Biochemist: The target is the CUB domain of the pig carbohydrate-binding protein AWN.

Target sequence: CGGVLRDPPGKIFNSDGPQKDCVWTIKVKPHFHVVLAIPPLNLSCGKEYVELLDGPPGSEIIGKICGGISLVFRSSSNIATIKYLRTSGQRASPFHIYYYAD

Starting minibinder: GLIVRIPLSKDPEEARRFKELGEEFVAFLKEKYGIPVSLEFDGDKSMTFTFLKKYFQEFLELFSELLEKKGFRPTLEVHLSVQ

Co-folded model of the target and the binder:
Amino acid sequence: CGGVLRDPPGKIFNSDGPQKDCVWTIKVKPHFHVVLAIPPLNLSCGKEYVELLDGPPGSEIIGKICGGISLVFRSSSNIATIKYLRTSGQRASPFHIYYYAD
Amino acid sequence: GLIVRIPLSKDPEEARRFKELGEEFVAFLKEKYGIPVSLEFDGDKSMTFTFLKKYFQEFLELFSELLEKKGFRPTLEVHLSVQ
């Protein structure tokens, strides 16, 4: 799971696996911005969540998302990162997040 | 800061109710949590919340809960401001 994604538009899949943490970094051409379309996620709140970062891994966390609302996020640079985290023993919930260049 | 823009319904009654909900939510955040949020309207097309990035998690959690309770399912358009 995870990786560096450079060919927008596309989508991120999350599925069950051995890893507790998955990290996707979306990089688009310079002077473009990453647009993430995040449908309502049906995650087990308190046990799994998605972190949204404005930049590469290690950048400021914008927020933690487990469900509820449809979001469209536009990054400030040409890089955005999505991290999926879950507690031990929690089965990973499947989801898709869509990414575009703007 | 953060900008959260929400397109309004083409149904004028639904748009009006959602604007009222937005105003009530801003007042609630200020009164209960001391969170300052600016709210502006672009006529009947959209409404826009503006606030400091550090409040995004609280904004999202509280607003999501309120929206679910009231039966609204908007799309939140989020981006960083130059502030």

Structural biologist: All structures and outcomes here are computed predictions, plausible but unconfirmed by measurement.

Biochemist: The first trial changes binder Lys53 to Ser, Gln57 to Arg, Thr75 to Asn and Leu76 to Ile. What happens?

Structural biologist: It is predicted to be harmful. Ser53 loses the salt bridge to target Glu60. Gln57 hydrogen-bonds to the backbone of target Lys64, whereas Arg57 brings a probably repulsive positive charge near that lysine.

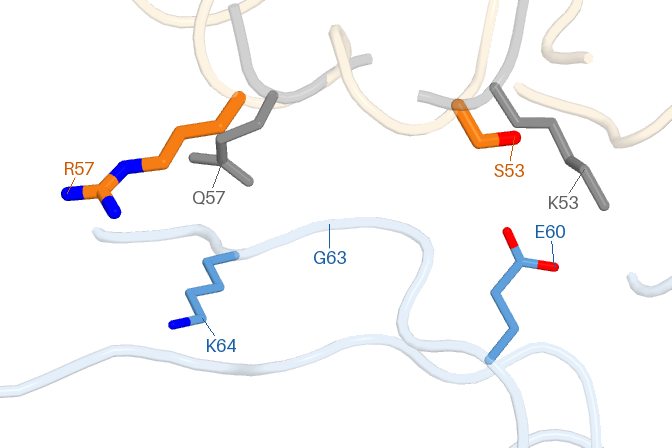
Gln57 to Arg and Lys53 to Ser, old side chains gray and new orange, with target Glu60 and Lys64 in blue. Only one of the repeated predictions is pictured each time, with dashes for its possible hydrogen bonds; the text goes by what most predictions agree on, which may be fewer bonds.

Biochemist: And Leu60 to Glu, Thr75 to Ser, Leu76 to Ala and Val78 to Lys?

Structural biologist: These are computed to be strongly unfavorable, leaving no reliable binding arrangement. Binder Leu60 and Val78 both rest against target Leu71, so charges there probably suit that hydrophobic surface poorly.

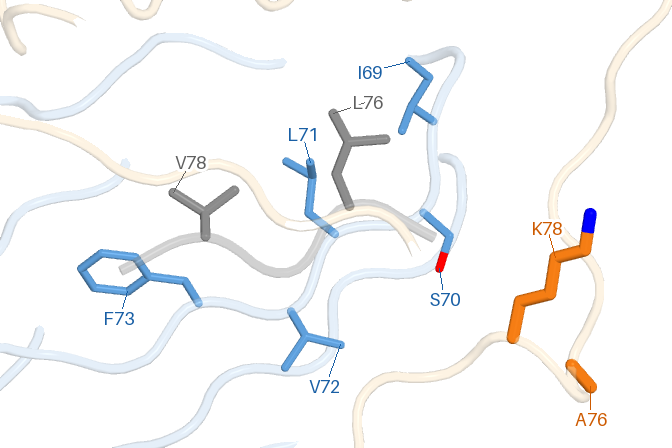
Val78 to Lys and Leu76 to Ala, overlaid on the earlier pose beside target Ile69 through Phe73.

Biochemist: What about Lys53 to Arg with Leu60 to Tyr?

Structural biologist: The pair is predicted to be very helpful and becomes the best design so far. Position 60 shifts from target Ile69 and Leu71 to Ile65, and binder Thr75 gains a hydrogen bond to target Ser70. Arg53 loses the salt bridge, making the larger aromatic ring the likelier contributor.

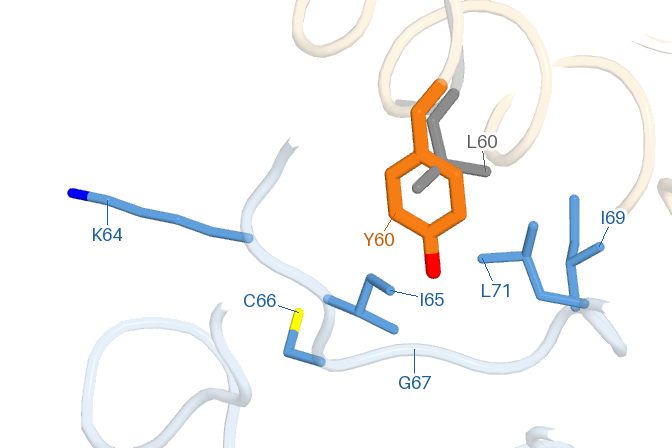
Leu60 to Tyr near target Ile65, Ile69 and Leu71.

Biochemist: From there, Arg53 to Lys, Tyr60 to His, Leu76 to Ser and Leu80 to Asn?

Structural biologist: Very harmful, by prediction, and the binder's placement becomes uncertain. Polar replacements probably weaken the packing of Tyr60 on target Ile65, Leu76 on target Ile69 and Leu71, and Leu80 on target Ile62.

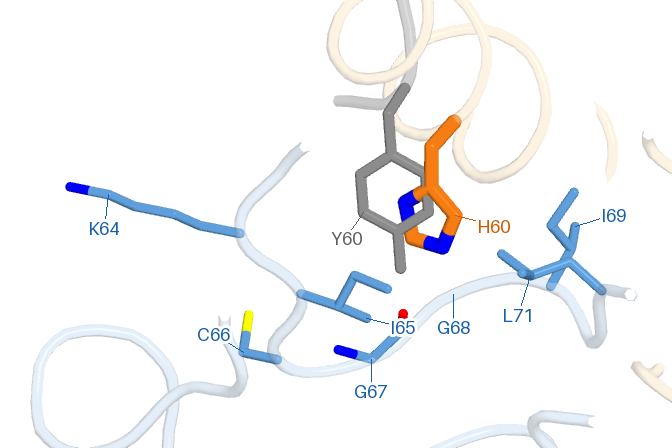
Tyr60 to His near target Ile65 and Ile69.

Biochemist: How do Phe56 to His and His79 to Trp fare?

Structural biologist: They are computed to be highly unfavorable, with no dependable complex. Phe56 covers target Ile62 and Gly63, while His79 meets target Arg74. Either added polarity at 56 or bulk at 79 could be responsible.

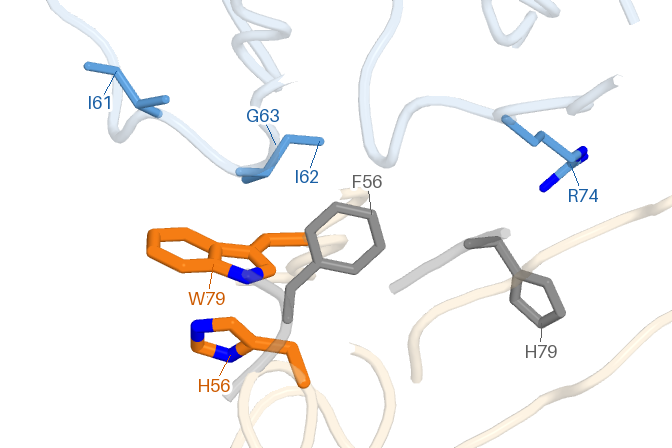
Phe56 to His and His79 to Trp near target Ile62, Gly63 and Arg74.

Biochemist: Leu76 to Val, Val78 to Leu and Leu80 to Met?

Structural biologist: This trial is predicted to be very harmful. The binder strand keeps its backbone hydrogen bonds and packing, although Thr75 loses target Ser70. The contacts hardly explain so large a setback.

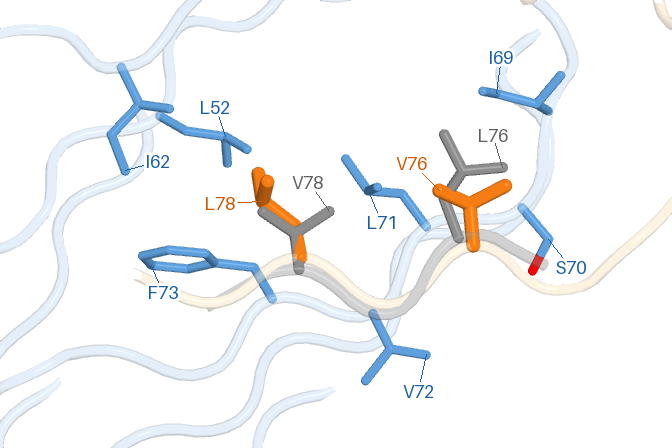
Leu76 to Val and Val78 to Leu near target Ile69, Leu71 and Phe73.

Biochemist: What of Ile6 to Val and Lys19 to Met?

Structural biologist: They are predicted to be harmless, but are not kept. Neither position steadily touches the target, and new hydrogen bonds from binder Tyr60 and Ser64 to the backbone of target Ile69 bring no clear benefit.

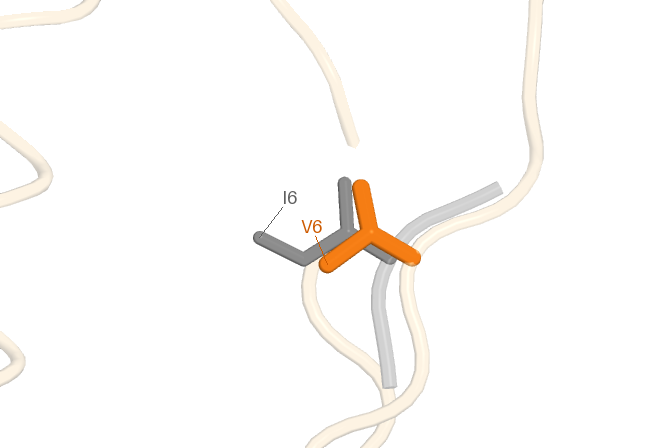
Ile6 to Val, with no target residue close enough to draw.

Biochemist: And Phe56 to Leu with Glu77 to Ile?

Structural biologist: The computed effect is strongly unfavorable, and no convincing pose remains. Glu77 only grazes target Val72, so losing the flat ring over target Ile62 and Gly63 is the likelier cause.

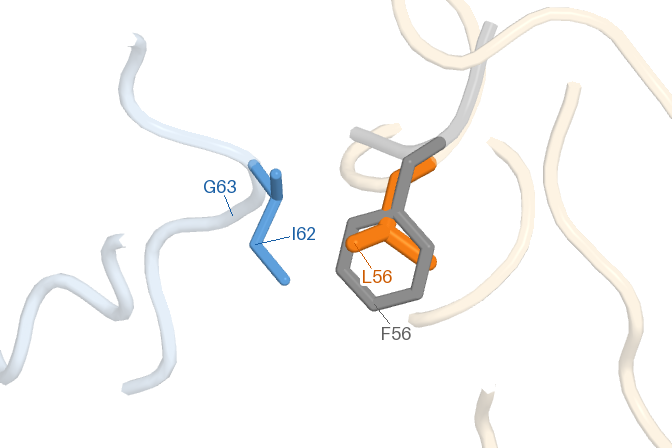
Phe56 to Leu beside target Ile62 and Gly63.

Biochemist: Tyr60 to Trp, Ser64 to Met and Leu76 to Ile?

Structural biologist: Together they are predicted to be very harmful, leaving the docking uncertain. The original residues pack around target Ile65 and Ile69, where extra bulk or different branching may fit badly.

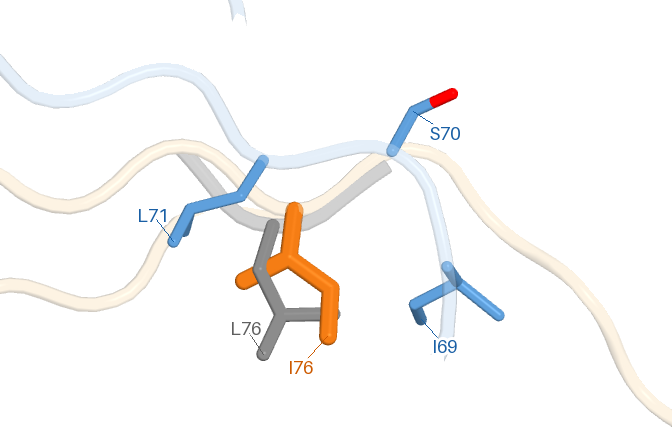
Leu76 to Ile beside target Ile69, Ser70 and Leu71.

Biochemist: How about Ser64 to Leu and Leu76 to Lys?

Structural biologist: That is computed to be neutral and is not adopted. Lys76 gives up the leucine's contacts, but the binder shifts, bringing its Pro74 and Val78 against target Ile69, which may compensate.

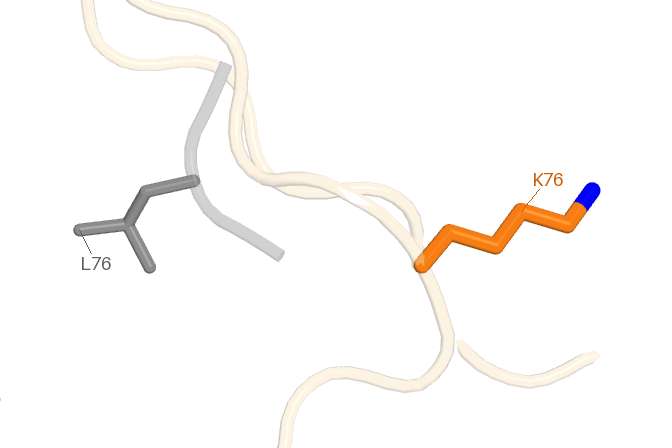
Leu76 to Lys, with the old binder overlaid on the new pose and no target residue close enough to draw.

Biochemist: Arg53 to Lys, Ser64 to Ala, Phe72 to Leu and Leu80 to Pro?

Structural biologist: These are predicted to be harmless, and the best design so far stands. Lys53 regains its salt bridge with target Glu60, while position 80 trades target Asp54 and Ile62 for Phe73 and Ser76.

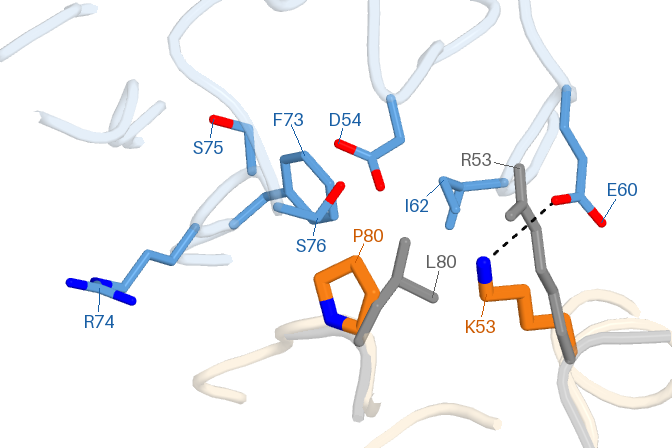
Leu80 to Pro and Arg53 to Lys near target Glu60, Phe73 and Ser76.

Biochemist: What follows from Leu76 to Tyr, Val78 to Tyr and Leu80 to Lys?

Structural biologist: A strongly unfavorable prediction, without a trustworthy pose. Binder Leu76 and Val78 pair with the backbone of target Ser70, Val72 and Arg74, and two bulky rings may obstruct that close approach.

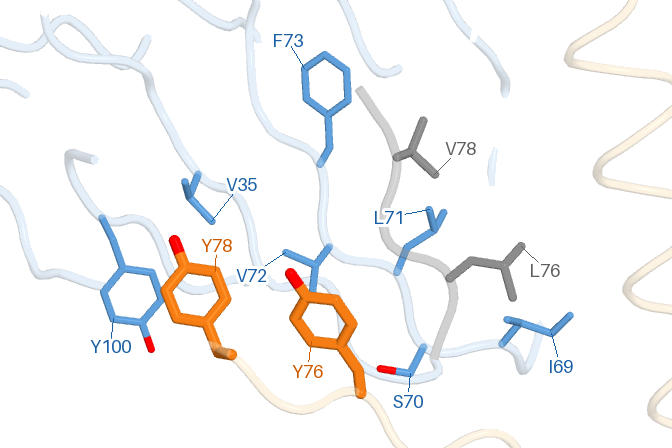
Leu76 to Tyr and Val78 to Tyr, overlaid on the earlier pose near target Ile69, Leu71 and Phe73.

Biochemist: And Ser64 to Phe with Thr75 to Ser?

Structural biologist: The pair is predicted to be harmful. Phe64 adds contact with target Gly68, but positions 75 and 76 both lose hydrogen bonds to target Ser70, perhaps outweighing new contacts farther along the strand.

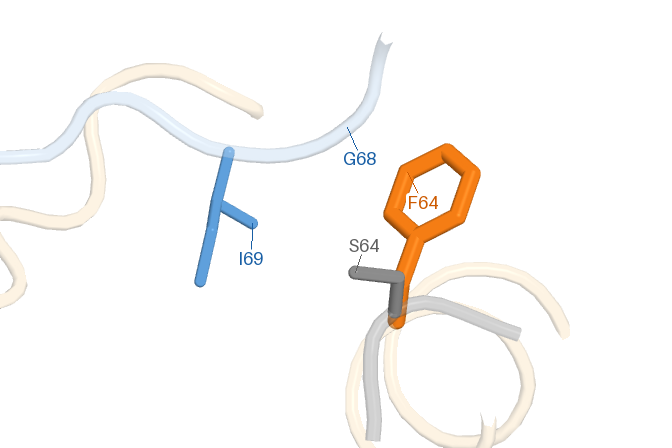
Ser64 to Phe beside target Gly68 and Ile69.

Biochemist: Phe56 to Ile, Leu76 to Phe and Leu80 to Ser?

Structural biologist: They are computed to be very unfavorable. Phe76 keeps the leucine's contacts, but Ile56 loses target Gly63 and Ser80 loses target Ile62. Binder Gln57 and Tyr60 also leave target Lys64 and Ile65, suggesting a less well seated helix.

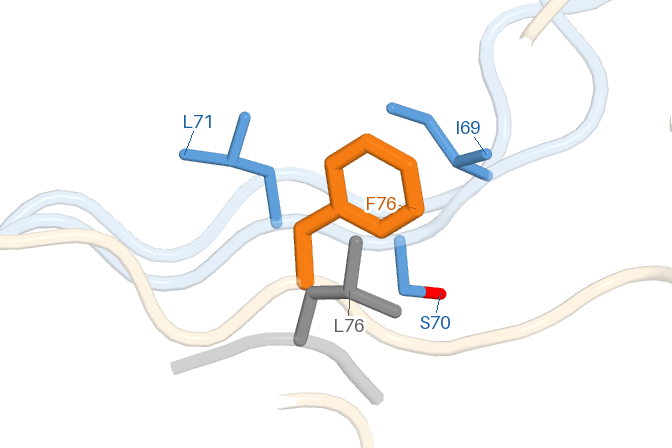
Leu76 to Phe beside target Ile69, Ser70 and Leu71.

Biochemist: What about Leu2 to Phe, Phe56 to Ser, Glu77 to Asp and His79 to Tyr?

Structural biologist: The predicted harm is large, and the binder cannot be placed reliably. A small serine probably cannot cover target Ile62 and Gly63 as Phe56 does, though the other substitutions may contribute.

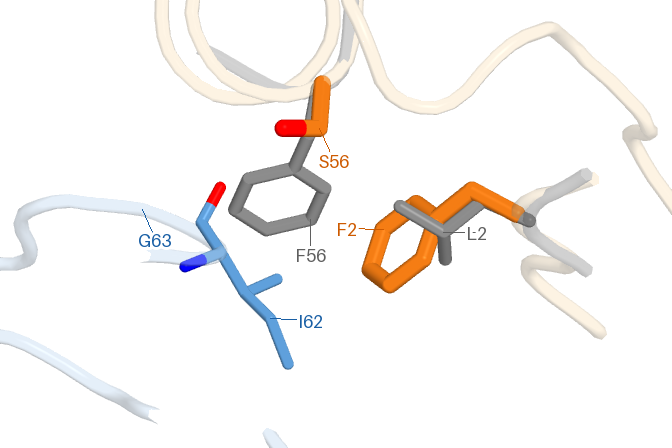
Phe56 to Ser and Leu2 to Phe, overlaid on the earlier pose near target Ile62 and Gly63.

Biochemist: Gly1 to Ser, Glu68 to Lys and Leu80 to Pro?

Structural biologist: This is computed to be favorable and becomes the best design so far. Pro80 again meets target Phe73 and Ser76, Arg53 forms a salt bridge with target Asp54, and Tyr60 hydrogen-bonds to the backbone of target Ile69. Ser1 and Lys68 make no lasting target contact, but proline also appears in a neutral trial, so the credit is uncertain.

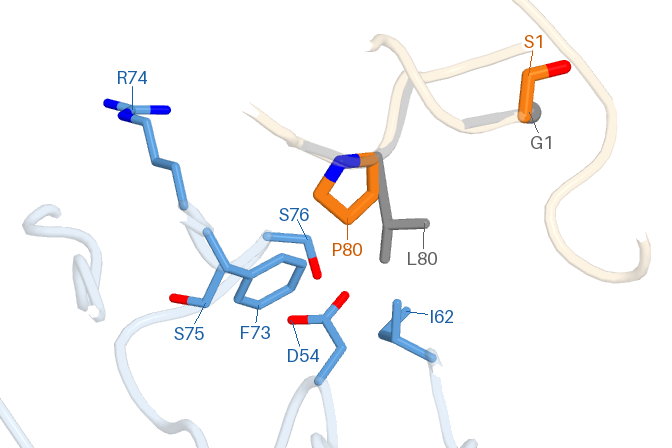
Leu80 to Pro and Gly1 to Ser, with target Asp54, Ile62, Phe73 and Ser76.

Biochemist: Then Ile6 to Val, Arg53 to Lys, Leu67 to Thr and His79 to Arg?

Structural biologist: The set is predicted to be helpful and carries forward. The salt bridge from position 53 moves from target Asp54 to Glu60. Thr67 and Arg79 touch the target less than their predecessors, but binder Tyr60, Phe63 and Pro74 close around target Ile69, plausibly burying it better.

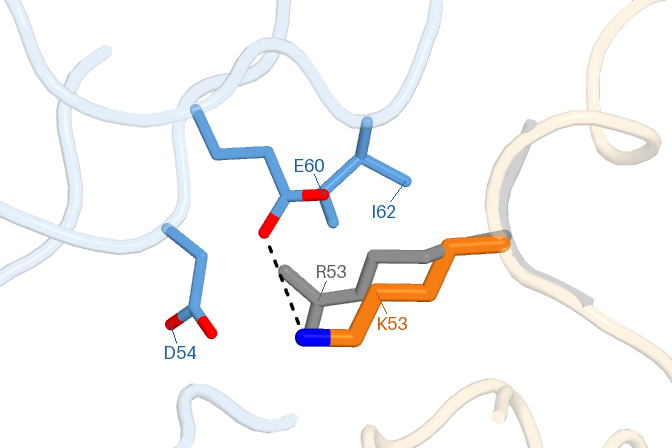
Arg53 to Lys near target Asp54, Glu60 and Ile62.

Biochemist: And Tyr60 to Leu with Thr67 to Leu?

Structural biologist: That is computed to be unfavorable. Position 67 only brushes target Ile69 either way. Leu60 packs loosely and loses tyrosine's hydrogen bonds to the backbone of target Gly67 and Ile69, suggesting that both ring and hydroxyl matter.

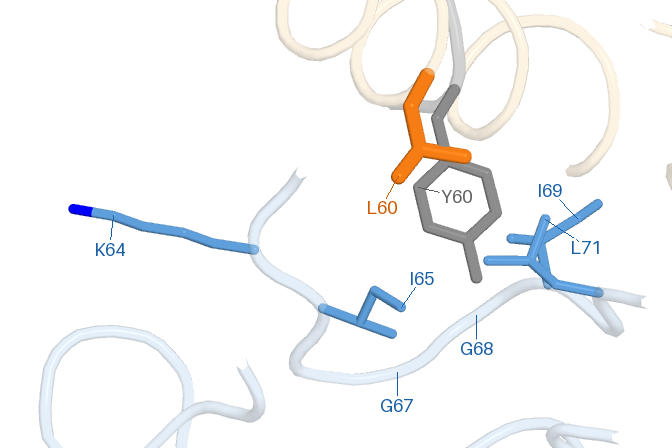
Tyr60 to Leu near target Ile65, Gly67 and Ile69.

Biochemist: Phe56 to Val, Phe63 to Leu, Leu76 to Phe and Glu77 to Gln?

Structural biologist: They are predicted to be very harmful, with no credible docking. Smaller side chains at 56 and 63 probably leave target Ile62, Leu71 and Ile69 less well covered.

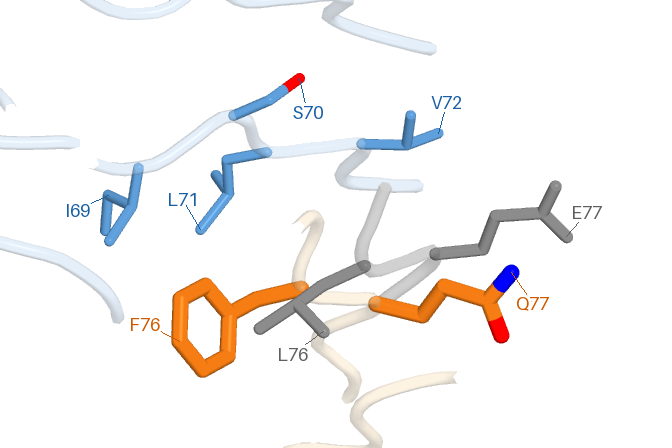
Leu76 to Phe and Glu77 to Gln beside target Ile69 through Val72.

Biochemist: Which design is best overall?

Structural biologist: The one carrying Gly1 to Ser, Ile6 to Val, Leu60 to Tyr, Leu67 to Thr, Glu68 to Lys, His79 to Arg and Leu80 to Pro. It is computed to be far more favorable than the start, with a confidently modelled interface.

Final sequence: SLIVRVPLSKDPEEARRFKELGEEFVAFLKEKYGIPVSLEFDGDKSMTFTFLKKYFQEFYELFSELTKKKGFRPTLEVRPSVQ

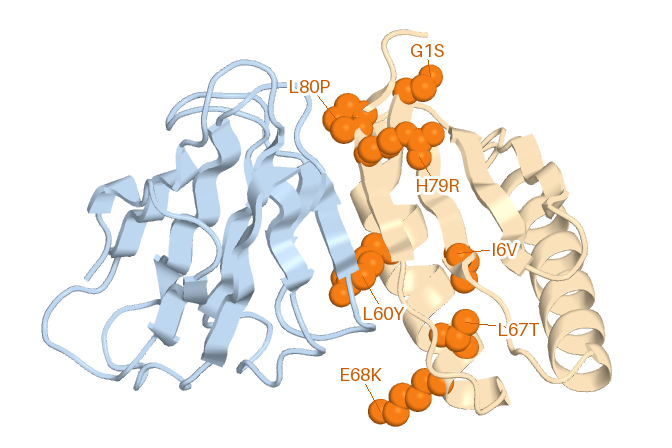
The final complex, target pale blue and binder pale orange, with side chains that differ from the start as orange spheres.

Biochemist: So what does this target want from a binder?

Structural biologist: The predictions favor a helix and a strand sharing a hydrophobic patch, though grouped substitutions make each residue's role an inference. On the helix, they favor Phe56 over target Ile62 and Gly63, and Tyr60 packing on target Ile65 while hydrogen-bonding to the adjoining loop. Alongside, Lys53 pairs with target Glu60, neutral Gln57 meets target Lys64, and Phe63 helps cover target Ile69.

On the strand, they favor moderately sized hydrophobic residues, Leu76 and Val78, paired with the target backbone and flanked by Thr75 and Pro80. They argue against replacing Phe56 or Tyr60, putting positive charge beside target Lys64, or loading the strand with several bulky or polar side chains at once.